# A minibinder against a cysteine hydrolase, mutation by mutation

The target was a cysteine hydrolase, or possibly one domain of it.

Target sequence: MKKALIVIDVQNYFINEHTAHIPSRIAEYIGRNGSEYGAVLFTKFVNNEKSNFFLAHGWDKCTEPPETDIHPTLARLANNGNSHVFEKDTFSAFKNQRLVDVLRKKGINEIHLCGTDTEACVLSSAYDGFDLGFTVKVLTDLCGTMNGAEFQESAKKIIEWTFERPAANNARKTMP

Starting binder, 64 residues: SDLYSDEELADFPEFDKKMGKLYKEVKEYFKENPEKKEEYEELYKYMKAMDYKKAKKYFDKLKS

Predicted structure:
């Protein structure tokens, strides 16, 4: 079974008092476990005037450095010659077709997701990855949200219910 | 990974902890000092660059 790790939007903009611990946890995890993955990939949210964030909500943040920069703890991993950085102006990482193409070309059939924000880009990418036919695991201990503990716990409940146990009795109770 | 030394991996949690503490303290300070918009914007630049030293120095001067 060939798996990839996708580090979602761990950038300077997405760091606050609720997420500041996330970059070092991810760096440590990659250091311990990275060799078990066929690929370690990074996404980078780069907002612009054509995004639905701009057009629908007038939200004009995270358009340029230093906000768009990948967090310095992860920058060297992301800029490694064997790594890929995928820009997006969407919630889901899988709206970037290059990301999907790279995963298919590498024979990846299982994706592990981490990063920020748990209830937004991470969760939307989990659903899109599932709909595209990947086995999906969300590493919730490596996920954080700028919106704080209530949003984090709500997102964890949804993720664990949806993706946690393909063979568990709870999965049978919640699926037709 | 061999990309980072053991020393670098040990230092990352401490940097993250310092930035997290700074974010919390800054949030509390400007809740009590909402009129200091220019000071907040200057400090925000350092914090979003992850420049702990400049951010901490500026913030400490503000509090003094």
């Amino acid at each position: 079974m060939k798996k990839a790790l996708i580090v979602i939007d761990v950038q300077n903009y997405f760091i606050n008092e609720h997420t500041a611990h996330i970059p070092s946890r991810i760096a440590e995890y990659i250091g311990r476990n990275g060799s078990e993955y066929g690929a370690v990939l990074f996404t980078k949210f780069v907002n612009n005037e054509k995004s639905n964030f701009f057009l629908a909500h007038g939200w004009d943040k995270c358009t340029e450095p230093p906000e768009t920069d990948i967090h310095p703890t992860l920058a060297r991993l992301a800029n490694n010659g064997n790594s890929h950085v995928f820009e997006k102006d969407t919630f889901s990482a899988f709206k970037n077709q290059r990301l999907v193409d790279v995963l298919r070309k590498k024979g990846i059939n299982e994706i592990h997701l981490c990063g920020t924000d748990t209830e937004a880009c991470v969760l939307s990418s989990a659903y899109d990855g599932f709909d595209l036919g990947f086995t999906v695991k969300v590493l919730t201990d490596l996920c954080g949200t700028m919106n704080g503990a209530e949003f984090q716990e709500s997102a964890k409940k949804i993720i664990e219910w949806t993706f946690e146990r393909p063979a568990a009795n709870n999965a049978r109770k919640t699926m037709p | 990974s061999d990309l980072y030394s053991d020393e670098e991996l040990a230092d990352f949690p401490e940097f993250d902890k310092k930035m997290g503490k700074l974010y919390k303290e800054v949030k509390e300070y400007f809740k009590e000092n909402p009129e200091k918009k220019e000071e907040y914007e200057e400090l925000y630049k350092y914090m979003k660059a992850m420049d702990y030293k400049k951010a901490k120095k500026y913030f400490d001067k503000l509090k003094s």

The site ran from a target loop carrying N12, Y13, I15, N16 and E17, across the helix bearing A20, S24 and A27, to a patch formed by P66, E67, H71, P72, T73, R76 and L77. The binder met it with its N-terminal loop, its first two helices and the loop after helix 2.

All structures and outcomes here were computed, and none was measured in an experiment. Each mutant was built from, and compared with, the best design so far, called the reference.

## S1->T and L62->A

The mutant carrying S1->T and L62->A was predicted to come out ahead of the reference. Binder S1, at the tip of the N-terminal loop, had grazed target I30 and G31, and the slightly bulkier threonine grazed G31 and L77. Binder position 62, in helix 3, made no lasting target contact as leucine or alanine. These marginal contacts did not explain the gain. Both mutations were carried forward.

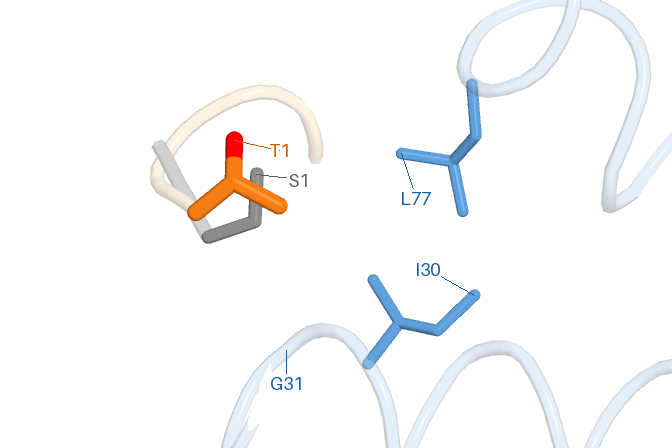
S1->T near target I30, G31 and L77, with the old side chain gray, the new one orange and target residues blue. In every panel, a dashed line is a polar contact in that particular model; some don't hold up in repeat predictions, and the text doesn't count them.

## F12->H and D16->N

Bearing F12->H and D16->N, the binder was predicted to bind far less strongly. In helix 1, binder F12 had rested against target S24, A27 and T73. Binder D16 had lain against target A20, P23 and S24, hydrogen-bonding to both the backbone and side chain of S24. The mutant could not be placed reliably. A more polar ring and the loss of a carboxylate were both plausible causes, and neither mutation was kept.

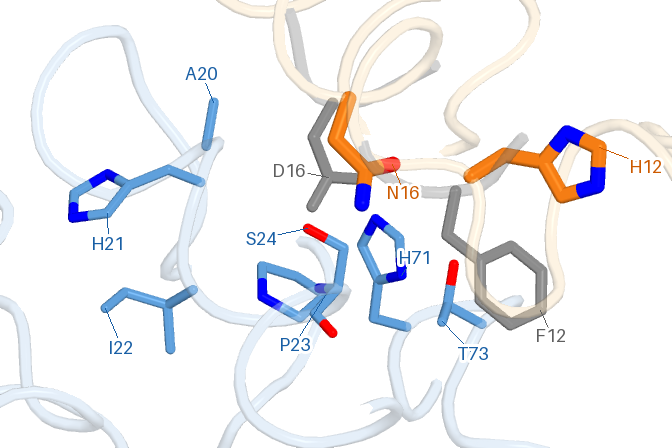
D16->N and F12->H overlaid on the reference pose, near target A20, P23, S24 and T73.

## F12->L

For the F12->L mutant, predicted affinity declined sharply. Leucine still touched target S24 and T73 but no longer reached A27. It preserved the hydrophobic character of phenylalanine with less reach, which may have left this patch underfilled in this particular binder. The reference kept F12.

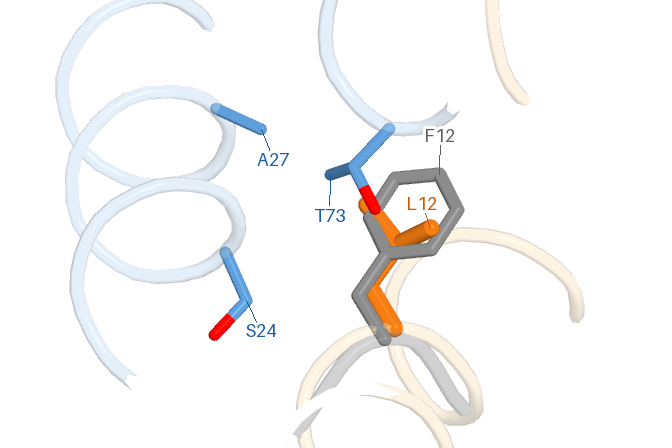
F12->L beside target S24, A27 and T73.

## T1->R, Y4->W and F12->V

With T1->R, Y4->W and F12->V in place, the binder fell far short of the reference in the prediction. Binder R1 only brushed target S35. In the N-terminal loop, W4 kept tyrosine's contacts with target R76 and L77 and added packing against A27 and T73, but it lacked the hydroxyl and lost the hydrogen bond to the T73 backbone.

Binder V12 lost target A27, as leucine had. Binder D16 gained a hydrogen bond to target T73 but left A20, while binder P13 left target S24. No single mutation could be blamed, and all were dropped.

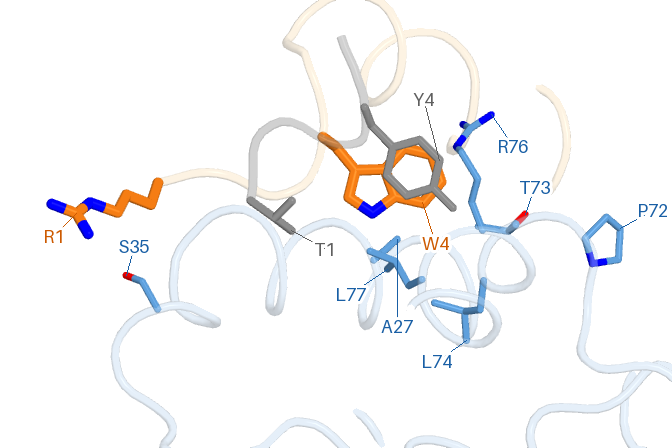
Y4->W and T1->R with target A27, S35, T73, R76 and L77.

## D16->H

Introduced into the binder, D16->H severely compromised predicted affinity, and no dependable pose emerged. Aspartate is compact and negatively charged, well suited to accepting hydrogen bonds from a backbone amide and a serine hydroxyl. A larger, mostly neutral imidazole probably could not reproduce that arrangement at target S24. D16 stayed.

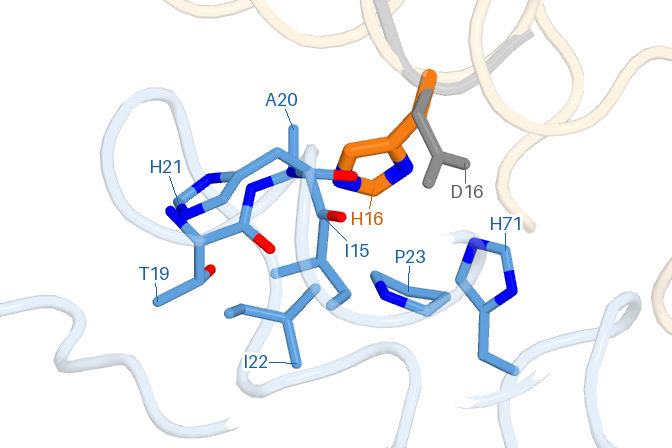
D16->H overlaid on the reference pose, near target A20, H21, I22 and P23.

## E8->Y and M50->L

The E8->Y and M50->L mutant was expected to land far behind the reference. Binder E8, in helix 1, had formed a salt bridge with target R76, which neutral tyrosine could not supply. Binder M50, in the loop after helix 2, had nestled among target N12, I15, H71 and P72, where branched leucine might fit less readily than flexible methionine. The mutant's position was too uncertain to check either idea, and the pair was discarded.

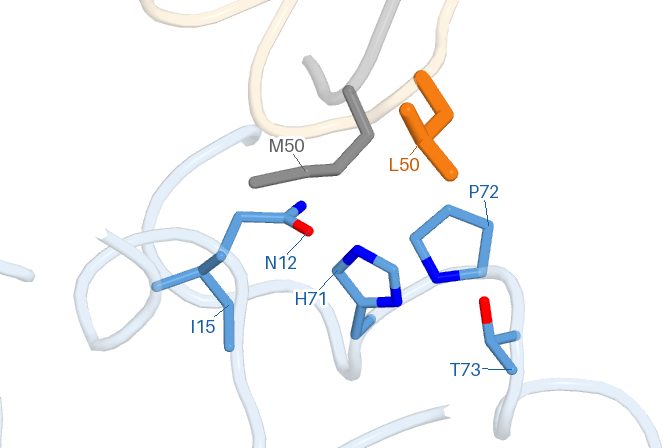
M50->L among target N12, I15, H71 and P72.

## Y4->F, Y44->E and K48->R

Bearing Y4->F, Y44->E and K48->R, the binder was modelled as binding far more weakly, without a trustworthy pose. Binder F4 lacked the hydroxyl that had bonded to the target T73 backbone. In helix 2, binder Y44 had only skimmed target Y13 and E67, but glutamate there risked repelling E67.

Binder K48 had hydrogen-bonded to the backbone of target N12, Y13 and I15. Arginine preserved the charge, though its broad, flat tip might not suit the same spot. These effects could not be separated, and none of the mutations was kept.

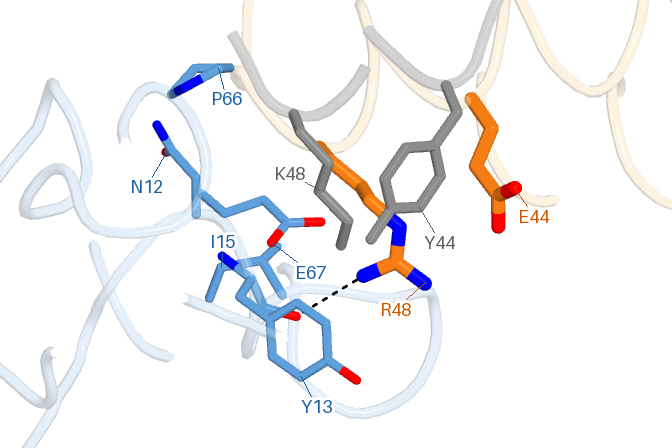
K48->R and Y44->E near target N12, Y13, I15, P66 and E67.

## K45->S

For the K45->S mutant, computed affinity dropped steeply, and the binder found no convincing placement. Binder K45, in helix 2, had made only glancing contact with target P66, too little to explain the result. Serine favors helices less than lysine does, so an indirect effect on the fold was possible. K45 remained.

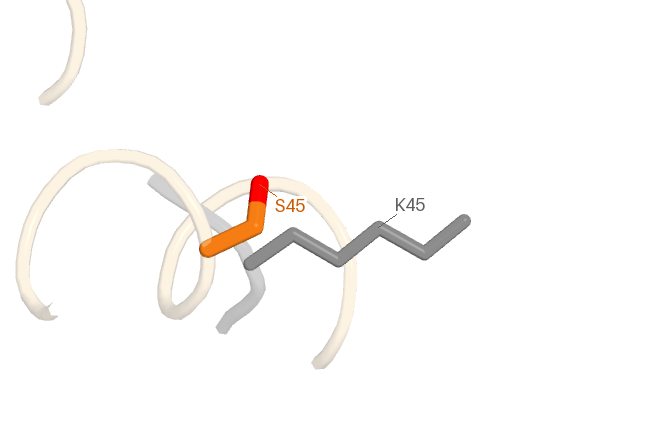
K45->S overlaid on the reference pose, with no target residue close enough to be drawn.

## K48->I

With K48->I in place, the binder was predicted to underperform the reference. Isoleucine kept the bond from its own backbone to target N12 and packed against N12 and E67. It lost lysine's hydrogen bonds to the target loop's backbone and its packing on target Y13. A short, branched side chain apparently offered too little in exchange, and the mutation was not adopted.

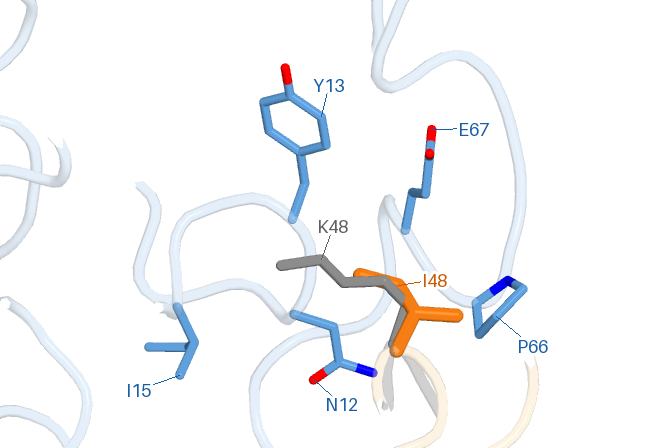
K48->I beside target N12, Y13, I15 and E67.

## L3->R, K45->Q and M50->N

Introduced together, L3->R, K45->Q and M50->N gave a much poorer predicted affinity and no reliable complex. Binder L3 had leaned on target L77 and N80 while its backbone bonded to R76, so arginine brought a positive charge near another. Binder Q45 removed a charge at the rim by target P66. Binder N50 put a short polar group where methionine had packed against target I15 and P72. Any of these might have contributed, and all were set aside.

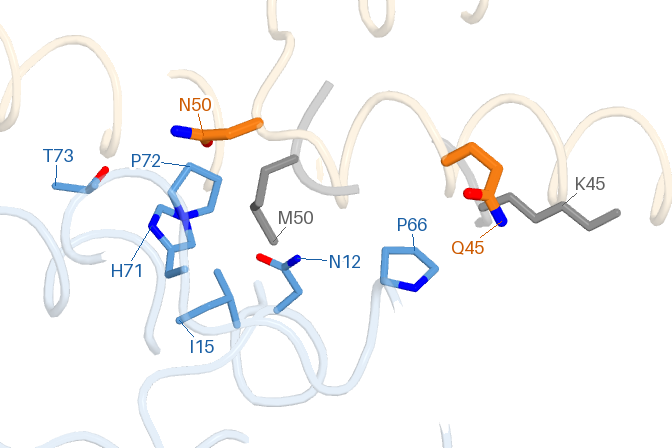
M50->N and K45->Q near target N12, I15, P66, H71 and P72.

## D2->N, P13->K and K48->M

The mutant with D2->N, P13->K and K48->M was expected to finish ahead of the reference. Binder N2 lightly touched target L77 and N80, where aspartate had made no stable contact. In helix 1, binder position 13 traded proline's packing on target S24 for a lysine salt bridge to target E28. Binder L3 moved from target L77 to G31.

Binder M48 made the same contacts as isoleucine had, so the lysine's extra hydrogen bonds were dispensable in this combination. The new salt bridge was a plausible source of the gain, but no mutant isolated it. All three mutations entered the reference.

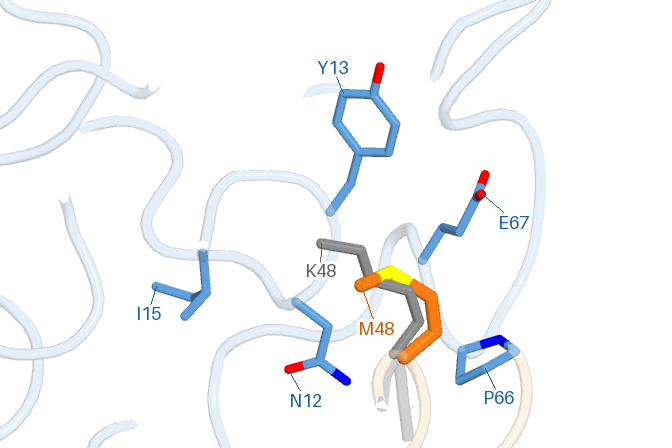
K48->M beside target N12, Y13, I15 and E67.

## L3->M

Bearing L3->M, the binder was predicted to bind with about unchanged strength. Leucine had rested on target G31, and the longer methionine also reached I30 and L77. Extra hydrophobic contact at this edge of the site seemed to add little, so L3 stayed.

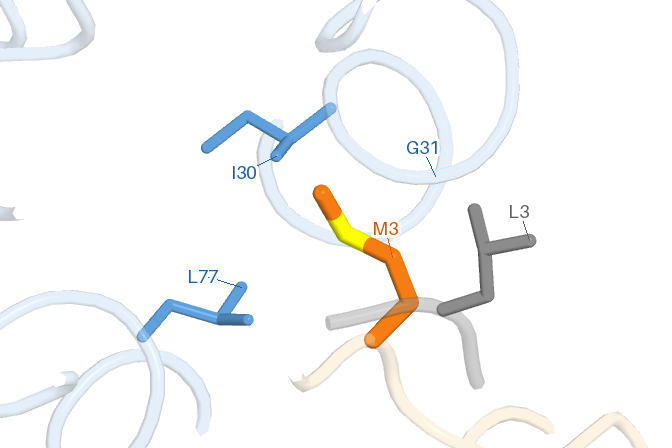
L3->M against target I30, G31 and L77.

## F12->M, F15->L and K24->L

For the F12->M, F15->L and K24->L mutant, predicted affinity declined greatly. All three lay in helix 1. Binder M12 held target T73 but lost S24 and A27, binder L15 gave up phenylalanine's contact with target H71, and binder L24 grazed target E17 as lysine had.

Farther away, binder Y44 lost a hydrogen bond to target E67, and binder M48 stopped packing on target N12. This suggested a wider loosening, with no single cause identifiable. The set was rejected.

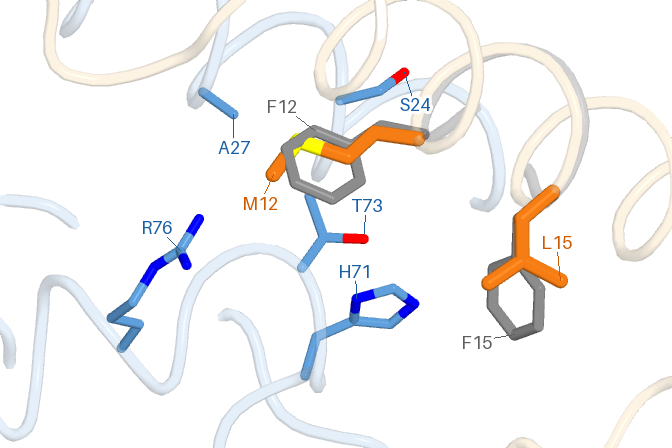
F12->M and F15->L near target S24, A27, H71 and T73.

## F12->L in the current reference

With F12->L in place, the binder was now predicted to outperform the reference. Leucine packed only on target T73, giving up S24 and A27. Binder F15 also stopped packing on target H71, and binder D16 on target S24, although its hydrogen bonds remained. These losses did not explain the improvement.

The same mutation had been very costly before D2->N, P13->K and K48->M, so its effect depended on the background. Replacing the neighboring proline may have changed how helix 1 sat. L12 was carried forward.

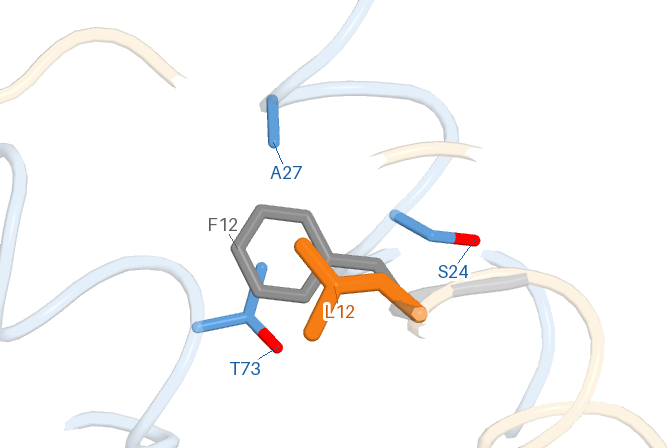
F12->L in the current reference, beside target S24, A27 and T73.

## F15->L

Introduced alone, F15->L left predicted affinity roughly conserved. Binder F15 by now only brushed target H71, and leucine made no persistent contact, while binder K13 gained packing against target E28. The ring appeared to contribute little in this background. The reference retained F15.

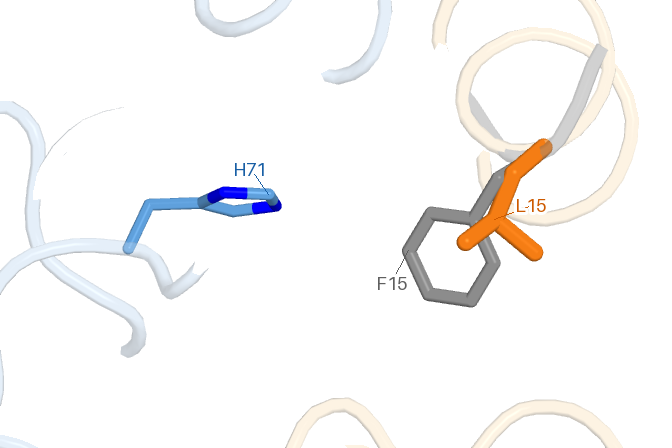
F15->L near target H71.

## N2->D, Y23->L and K27->L

The N2->D, Y23->L and K27->L mutant was predicted to trail the reference by a wide margin, and its pose shifted. Binder N2 had been packing on target R76 and bonding to it through its backbone, whereas D2 paired with target R32. In helix 1, binder Y23 had covered target I15, N16 and E17, and binder K27 had formed a salt bridge with E17. The leucines instead met target N12, with L23 also on H71 and L27 on P66.

Binder L3 and Y4 lost their hydrogen bonds to target R76 and T73, respectively. New contacts with target G31, S24 and P66 evidently did not compensate. Losing the grip around target E17 may have let the binder slide, and none of the mutations was kept.

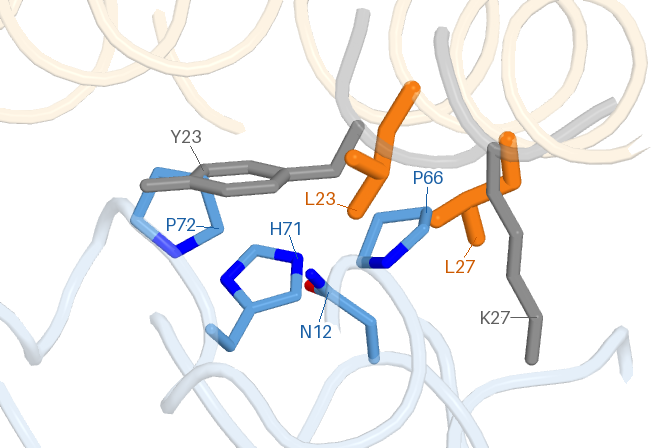
Y23->L and K27->L near target N12, P66, H71 and P72, with the old binder overlaid on the new pose.

## D16->Y

Bearing D16->Y, the binder was expected to bind far less strongly, and it had no credible pose. Aspartate had packed on target A20 and hydrogen-bonded to S24. Like histidine, tyrosine replaced a small carboxylate with a ring that probably could not preserve those bonds. D16 was retained.

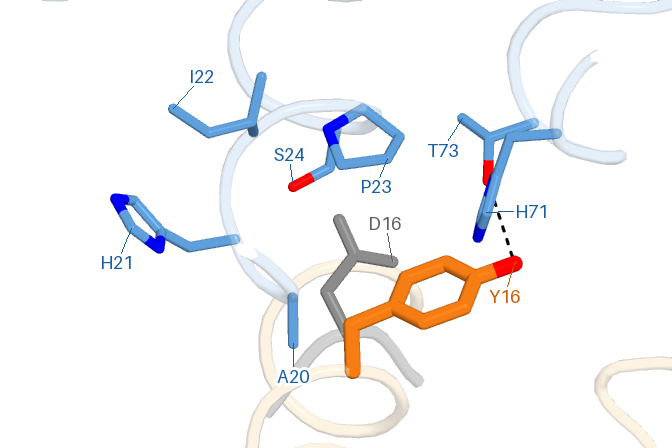
D16->Y near target A20, P23, S24 and T73.

## The best design

The best design combined S1->T, D2->N, F12->L, P13->K, K48->M and L62->A. It was predicted to be far better than the start, with a confidently modelled interface.

Final sequence: TNLYSDEELADLKEFDKKMGKLYKEVKEYFKENPEKKEEYEELYKYMMAMDYKKAKKYFDKAKS

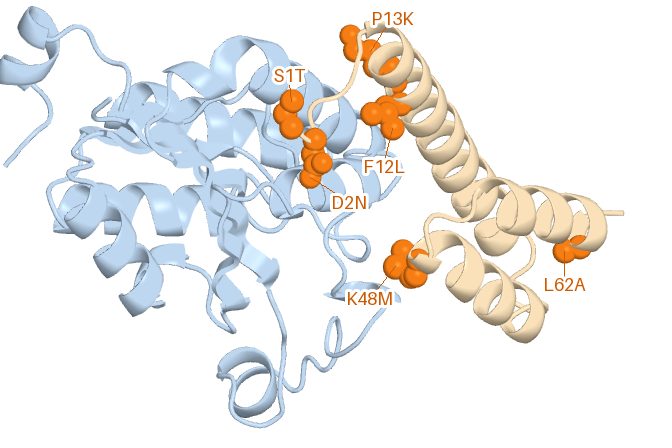
The final complex, with the target pale blue, the binder pale orange and side chains that differ from the start as orange spheres.

## What this target wanted from a binder

The predictions favored a small acidic side chain at binder position 16, hydrogen-bonded to target S24. Histidine and tyrosine were each very costly there. The favored design also paired charges across the interface: binder E8 with target R76, K13 with target E28, and K27 with target E17.

Binder Y4 supplied a ring and a hydroxyl at target T73, Y23 covered target I15 to E17, and Y44 bonded to target E67. Flexible, hydrophobic M50 lay among target N12, I15, H71 and P72. Apart from D16, these residues were changed only in combinations, so their individual importance remained an inference.

Binder position 12 favored a hydrophobic side chain against target T73, with leucine preferred only after positions 2, 13 and 48 had changed. Position 48 accepted lysine, or methionine in that same combination, while isoleucine fared worse. Positions 3 and 15 tolerated the conservative swaps tried on their own. The predictions argued against rings at 16, serine at 45 and stripping several polar contacts at once, and they did not reward extra contact for its own sake.